Substitutions in a minibinder against ribonucleoside-diphosphate reductase

The target is ribonucleoside-diphosphate reductase from Phycisphaerae.

Target sequence: MTSLNTRRTLSSTRESMTHKFSINGHEGYLTLGLFDDGSVGEIFIKMAKEGSTLSGLIQGFCRAFSLCLQFGLPAADACKRFEGMRFDPMGPTSNPDIPNCSSILDYVSKYLQSSAVTSLQEDSQTPQAQNSAATAFSEAV

Starting binder sequence: MEFRYFKLKNGDIVEIAVPDEDDVYARLESVDDDPDKPPTYEVTEEPHPDDPGRAIYRFIDAYTDEVEEYIVPVQQ

All structures and outcomes here come from comparing computed predictions, not from measurement.

Problem 1. Does D33Q strengthen binding relative to the starting design, the first baseline?

Solution. No, predicted binding stays about the same. In a binder loop, Asp33 only grazes the target's Ser12. The longer Gln33 rests against that serine and hydrogen-bonds to it, but binder Pro35 leaves target Thr9, perhaps offsetting the gain. The baseline is unchanged.

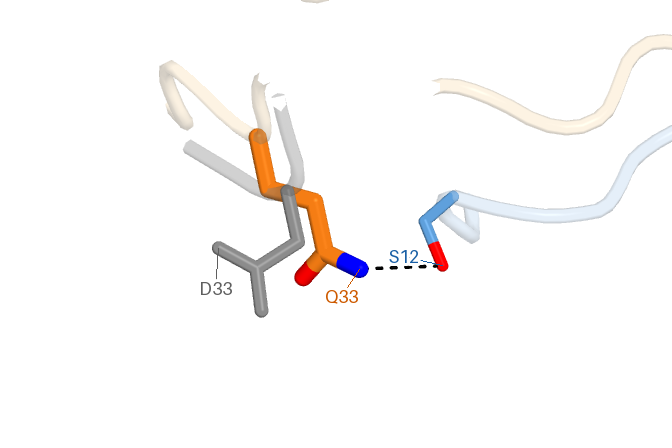
D33Q beside target Ser12, with the old side chain gray, the new one orange and target residues blue. Throughout, dashed lines are the polar contacts of just the one model drawn; some don't hold up in repeat predictions, and the text doesn't count them.

Problem 2. How does a variant with both A26T and T44Y fare against the baseline?

Solution. It is predicted to fare about equally. Ala26, in the binder's third strand, shares a backbone hydrogen bond with target Ser16, while Thr44, in its fourth, lies against target Tyr29. The variant docks differently, and neither new residue holds a steady contact. The contacts do not explain the even result, and neither substitution is kept.

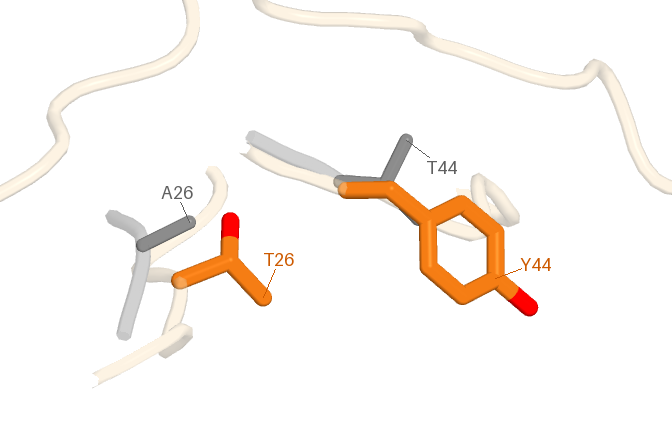
A26T and T44Y, with the old binder laid onto the new pose.

Problem 3. Say what A26M does to affinity for the target.

Solution. It leaves predicted affinity essentially unchanged. The binder's Met26 keeps the backbone bond to target Ser16, and its longer side chain adds no contact. This position seems to work through its main chain. Ala26 stays.

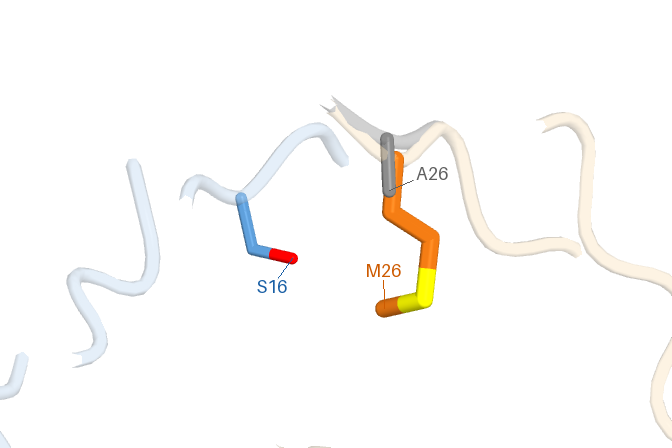
A26M beside target Ser16.

Problem 4. True or false: the R27Y variant binds less tightly than the baseline.

Solution. True, it is predicted to bind less tightly. Arg27, in the binder's third strand, lies against target Glu15 and forms a salt bridge with it. Tyr27 finds no lasting partner, and the binder sits differently, plausibly because a neutral ring cannot replace the charge pairing. Arg27 is retained.

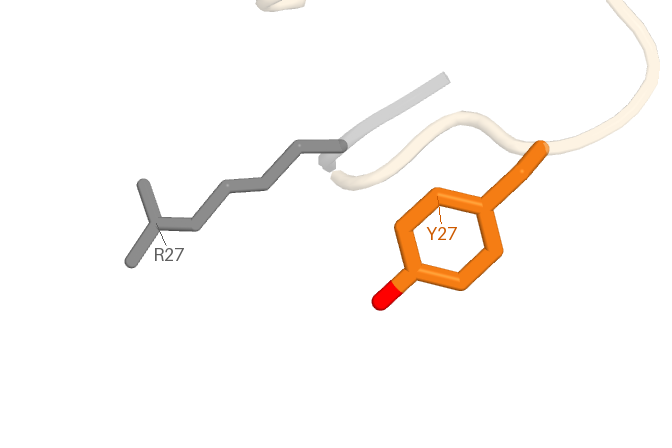
R27Y, with the old binder superimposed on the new pose.

Problem 5. Does the V24T variant retain less affinity than the baseline?

Solution. Probably yes, according to the prediction. Val24, in the binder's third strand, pairs its backbone with that of target Thr18. With Thr24 the binder shifts, that bond goes, and binder Arg27 stops packing against target Glu15. Threonine resembles valine in shape, so its added polarity may be responsible. Val24 stays.

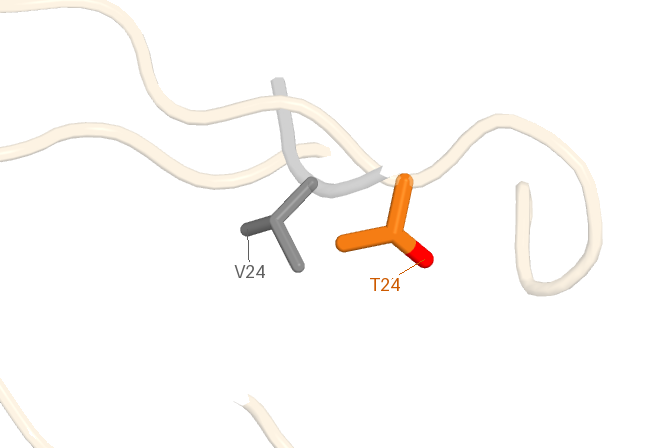
V24T, with the old binder laid onto the new pose.

Problem 6. Does the binder bind better with S30A and V43M together?

Solution. No, modelled binding is far worse. The binder's loop residue Ser30 nestles against target Ser12, pairs with its backbone and hydrogen-bonds to target Arg14. Val43, in the binder's fourth strand, has a backbone hydrogen bond to target Thr18. The variant docks differently, with no stable contact at either position. Losing the serine hydroxyl may matter, but this round cannot separate the substitutions. Both are dropped.

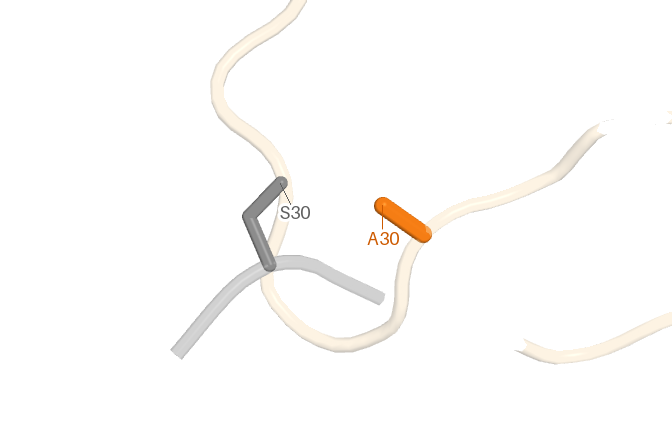
S30A, with the old binder overlaid on the new pose.

Problem 7. Does A26G strengthen binding to the target?

Solution. No, predicted binding gets far weaker. Where binder Ala26 pairs with the backbone of target Ser16, the glycine variant cannot be placed on the target with any confidence. Since methionine is tolerated here, as is threonine alongside T44Y, a likely cause is that glycine's flexibility destabilizes the strand. Ala26 remains.

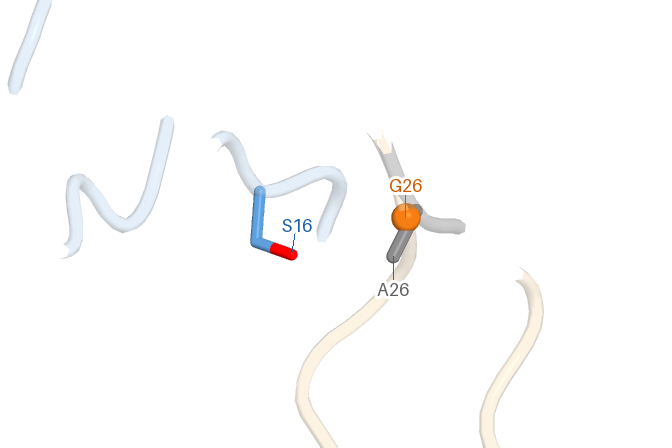
A26G with target Ser16.

Problem 8. How does Y63E fare compared with the baseline?

Solution. It fares worse in the prediction. Tyr63, in a binder loop, rests against the target's Phe44 and Arg63, both natural partners for an aromatic ring. Glu63 holds neither, and the binder takes another pose. A charge opposite to arginine's is apparently no replacement for tyrosine, which stays.

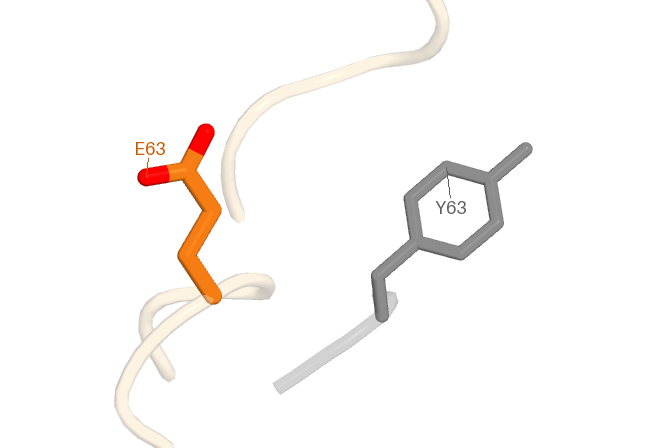
Y63E, with the old binder laid onto the new pose.

Problem 9. What does Y63N do to affinity?

Solution. It lowers predicted affinity. The binder shifts, and its Asn63 trades the packing against target Phe44 and Arg63 for a backbone hydrogen bond to target Gln59. The small polar side chain probably covers too little of this patch. The baseline stands.

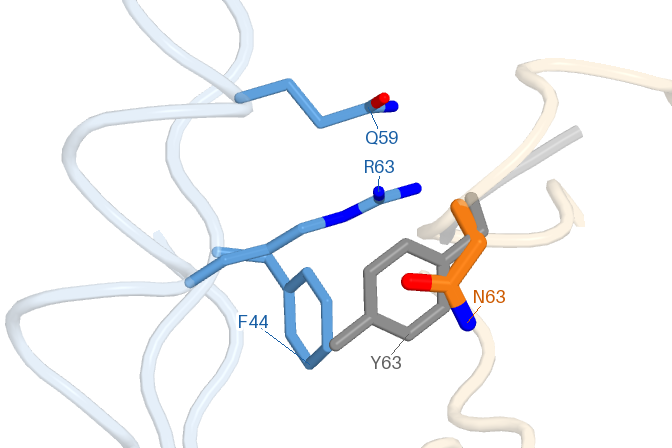
Y63N with target Phe44, Gln59 and Arg63.

Problem 10. True or false: the Y63F variant binds less tightly than the baseline.

Solution. True, its computed binding is weaker. The binder's Phe63 still meets target Arg63 but touches target Gln59 in place of Phe44, and binder Pro39 loses its backbone bond to target Arg14. Tyrosine's hydroxyl may help position the ring, although no hydrogen bond from it to the target is seen. Tyr63 is kept.

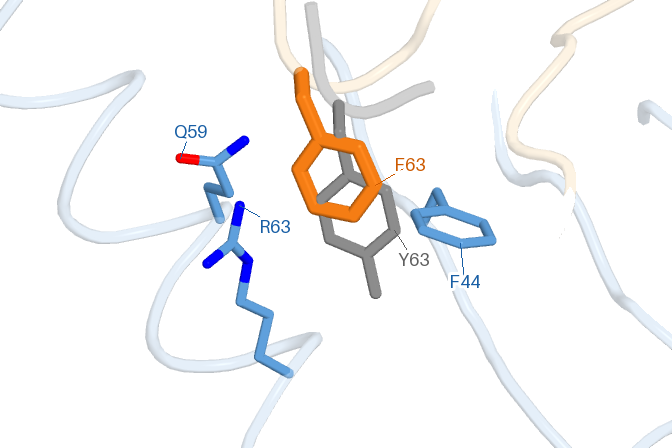
Y63F with target Phe44, Gln59 and Arg63.

Problem 11. Does the T40M variant retain less affinity than the baseline?

Solution. No, it is expected to retain about the same. The binder's loop residue Thr40 hydrogen-bonds to target Arg14 and Glu42 and touches target Phe44. Met40 gives up those bonds and spreads across the target's Arg14, Ser16, Thr31 and Phe44, while nearby loop contacts rearrange. Added packing seems to balance lost polar bonds. Thr40 stays.

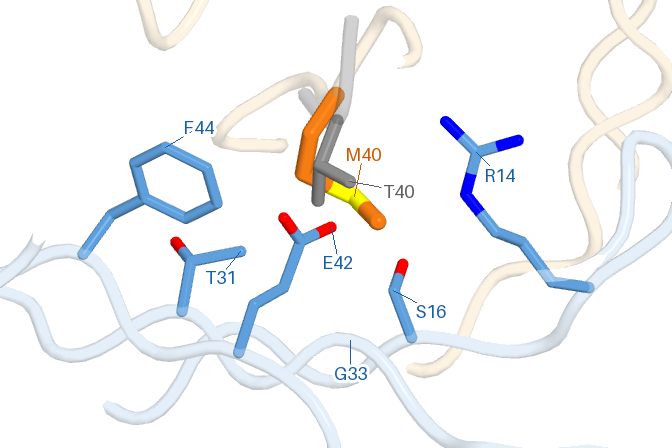
T40M among target Arg14, Ser16, Thr31, Glu42 and Phe44.

Problem 12. Does the binder bind the target better with P38A?

Solution. Yes, it is predicted to bind better. In the binder's loop, Pro38 only brushes target Arg14, whereas Ala38 makes a backbone hydrogen bond to it and settles against target Ser12. Binder Pro35 also gains a backbone bond to Arg14 as Pro39 loses its own, and contacts from binder Pro35 to target Thr9 and binder Glu42 to target Tyr29 lapse. Removing proline's rigid ring may let the loop fit more closely. This variant becomes the baseline.

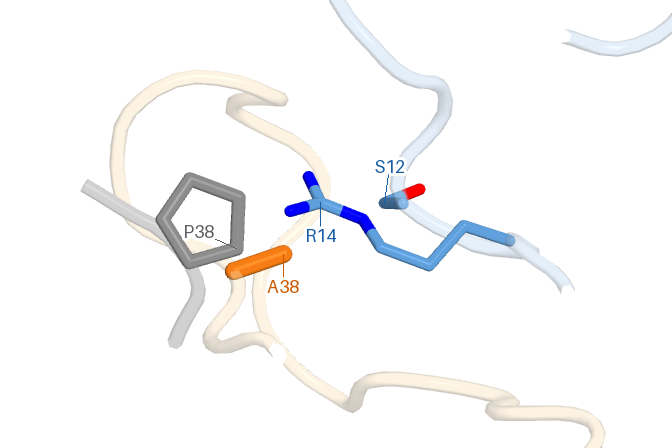
P38A with target Ser12 and Arg14.

Problem 13. Do D23N and A38L together strengthen binding?

Solution. Yes, they strengthen predicted binding. In the binder's third strand, Asn23 keeps the hydrogen bond that Asp23 makes to target His19 but no longer leans on target Met17. Binder Leu38 lacks alanine's backbone bond, yet its larger nonpolar side chain spans target Leu10, Ser12 and Arg14. That arginine gains bonds with binder Ser30 and Pro39 and loses those with Pro35 and Thr40, while Pro35 returns to target Thr9. Neither substitution can be credited alone, and both enter the baseline.

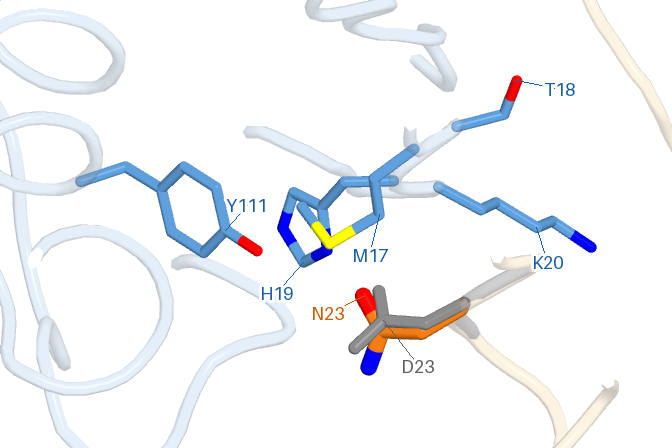
D23N near target Met17, Thr18, His19, Lys20 and Tyr111.

Problem 14. Briefly, how does a variant with D33K and L38A fare against the baseline?

Solution. About equally, in the prediction. Binder Lys33, like Asp33, hardly reaches target Ser12. Binder Ala38 gives up packing against target Leu10 and Arg14 but recovers its backbone bond to the latter. Among other changes, binder Tyr25 moves from target Met17 to Glu15. The result cautions against crediting the previous gain to leucine alone, though D33K clouds the comparison. Asp33 and Leu38 stay.

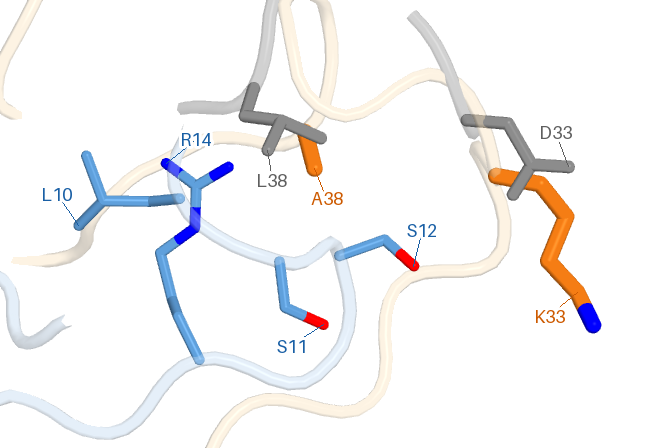
L38A and D33K with target Leu10, Ser11, Ser12 and Arg14.

Problem 15. Say what V24K does to affinity for the target.

Solution. It lowers modelled affinity. Binder Lys24 keeps valine's backbone bond to target Thr18, so the contacts do not explain the loss. Taken with V24T, it suggests a preference for a nonpolar, strand-favoring side chain. Val24 is retained.

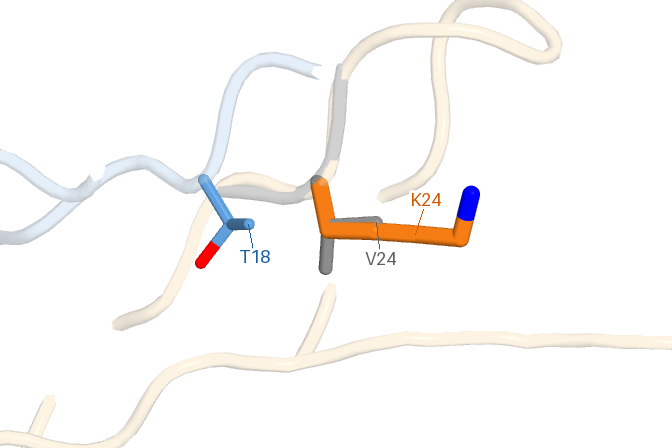
V24K beside target Thr18.

Problem 16. True or false: the V43Q variant binds less tightly than the baseline.

Solution. False; it is predicted to bind more tightly. Binder Gln43 keeps the backbone bond to target Thr18 and adds hydrogen bonds to target Ser16 and Thr18. An amide suits these small polar residues in a way valine cannot, which probably explains the gain. Elsewhere binder Tyr63 reaches target Gln59, while binder Arg27 and Thr40 stop packing against target Glu15 and Phe44, respectively, and binder Glu42 loses its salt bridge to target Lys46. V43Q is carried forward.

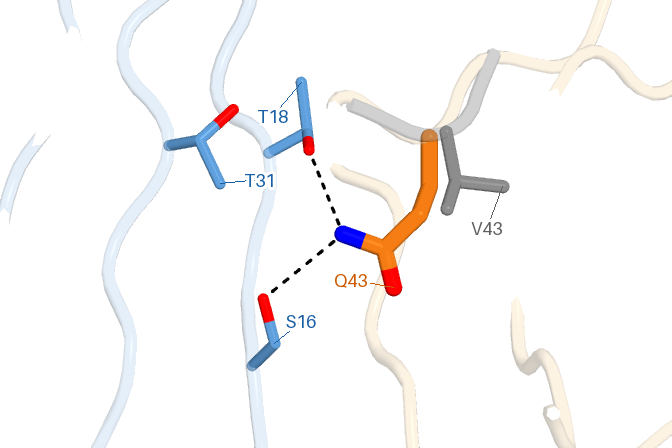
V43Q with target Ser16, Thr18 and Thr31.

The best design overall carries D23N, P38L and V43Q, and is predicted to bind far better than the start, with a confidently modelled interface.

Final binder sequence: MEFRYFKLKNGDIVEIAVPDEDNVYARLESVDDDPDKLPTYEQTEEPHPDDPGRAIYRFIDAYTDEVEEYIVPVQQ

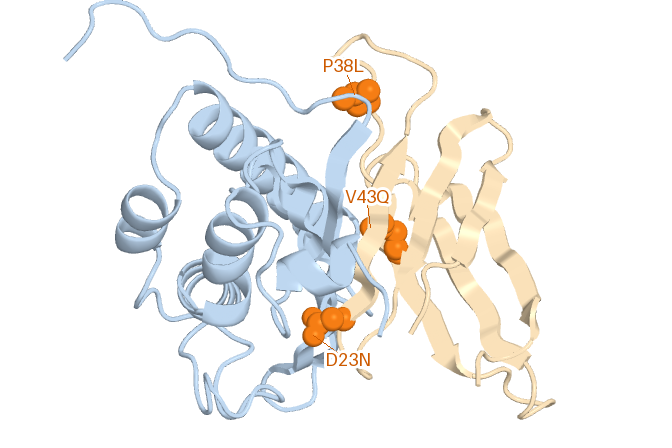
The final complex, with the target pale blue, the binder pale orange and the side chains that differ from the start as orange spheres.

The predictions favor a binder that pairs its backbone with the target from Ser12 to Lys20, using binder positions 22, 24, 26, 28 and 30. Valine suits position 24, and alanine or methionine suits 26. Around this core, they favor binder Gln43 for hydrogen bonds to target Ser16 and Thr18, binder Tyr63 against target Phe44, Gln59 and Arg63, and leucine or alanine over proline at binder position 38. Binder Asn23 bonds to target His19, though its own contribution is not isolated.

In the final model, binder Asp36 and Asp65 also form salt bridges with target Arg7 and Lys46, and the binder's first residues and Tyr25 meet the target's C-terminal end. No round tests those binder positions.

The predictions argue against glycine at binder position 26, lysine and probably threonine at 24, tyrosine in place of Arg27, and S30A combined with V43M. At binder position 63 they disfavor glutamate, asparagine and even phenylalanine.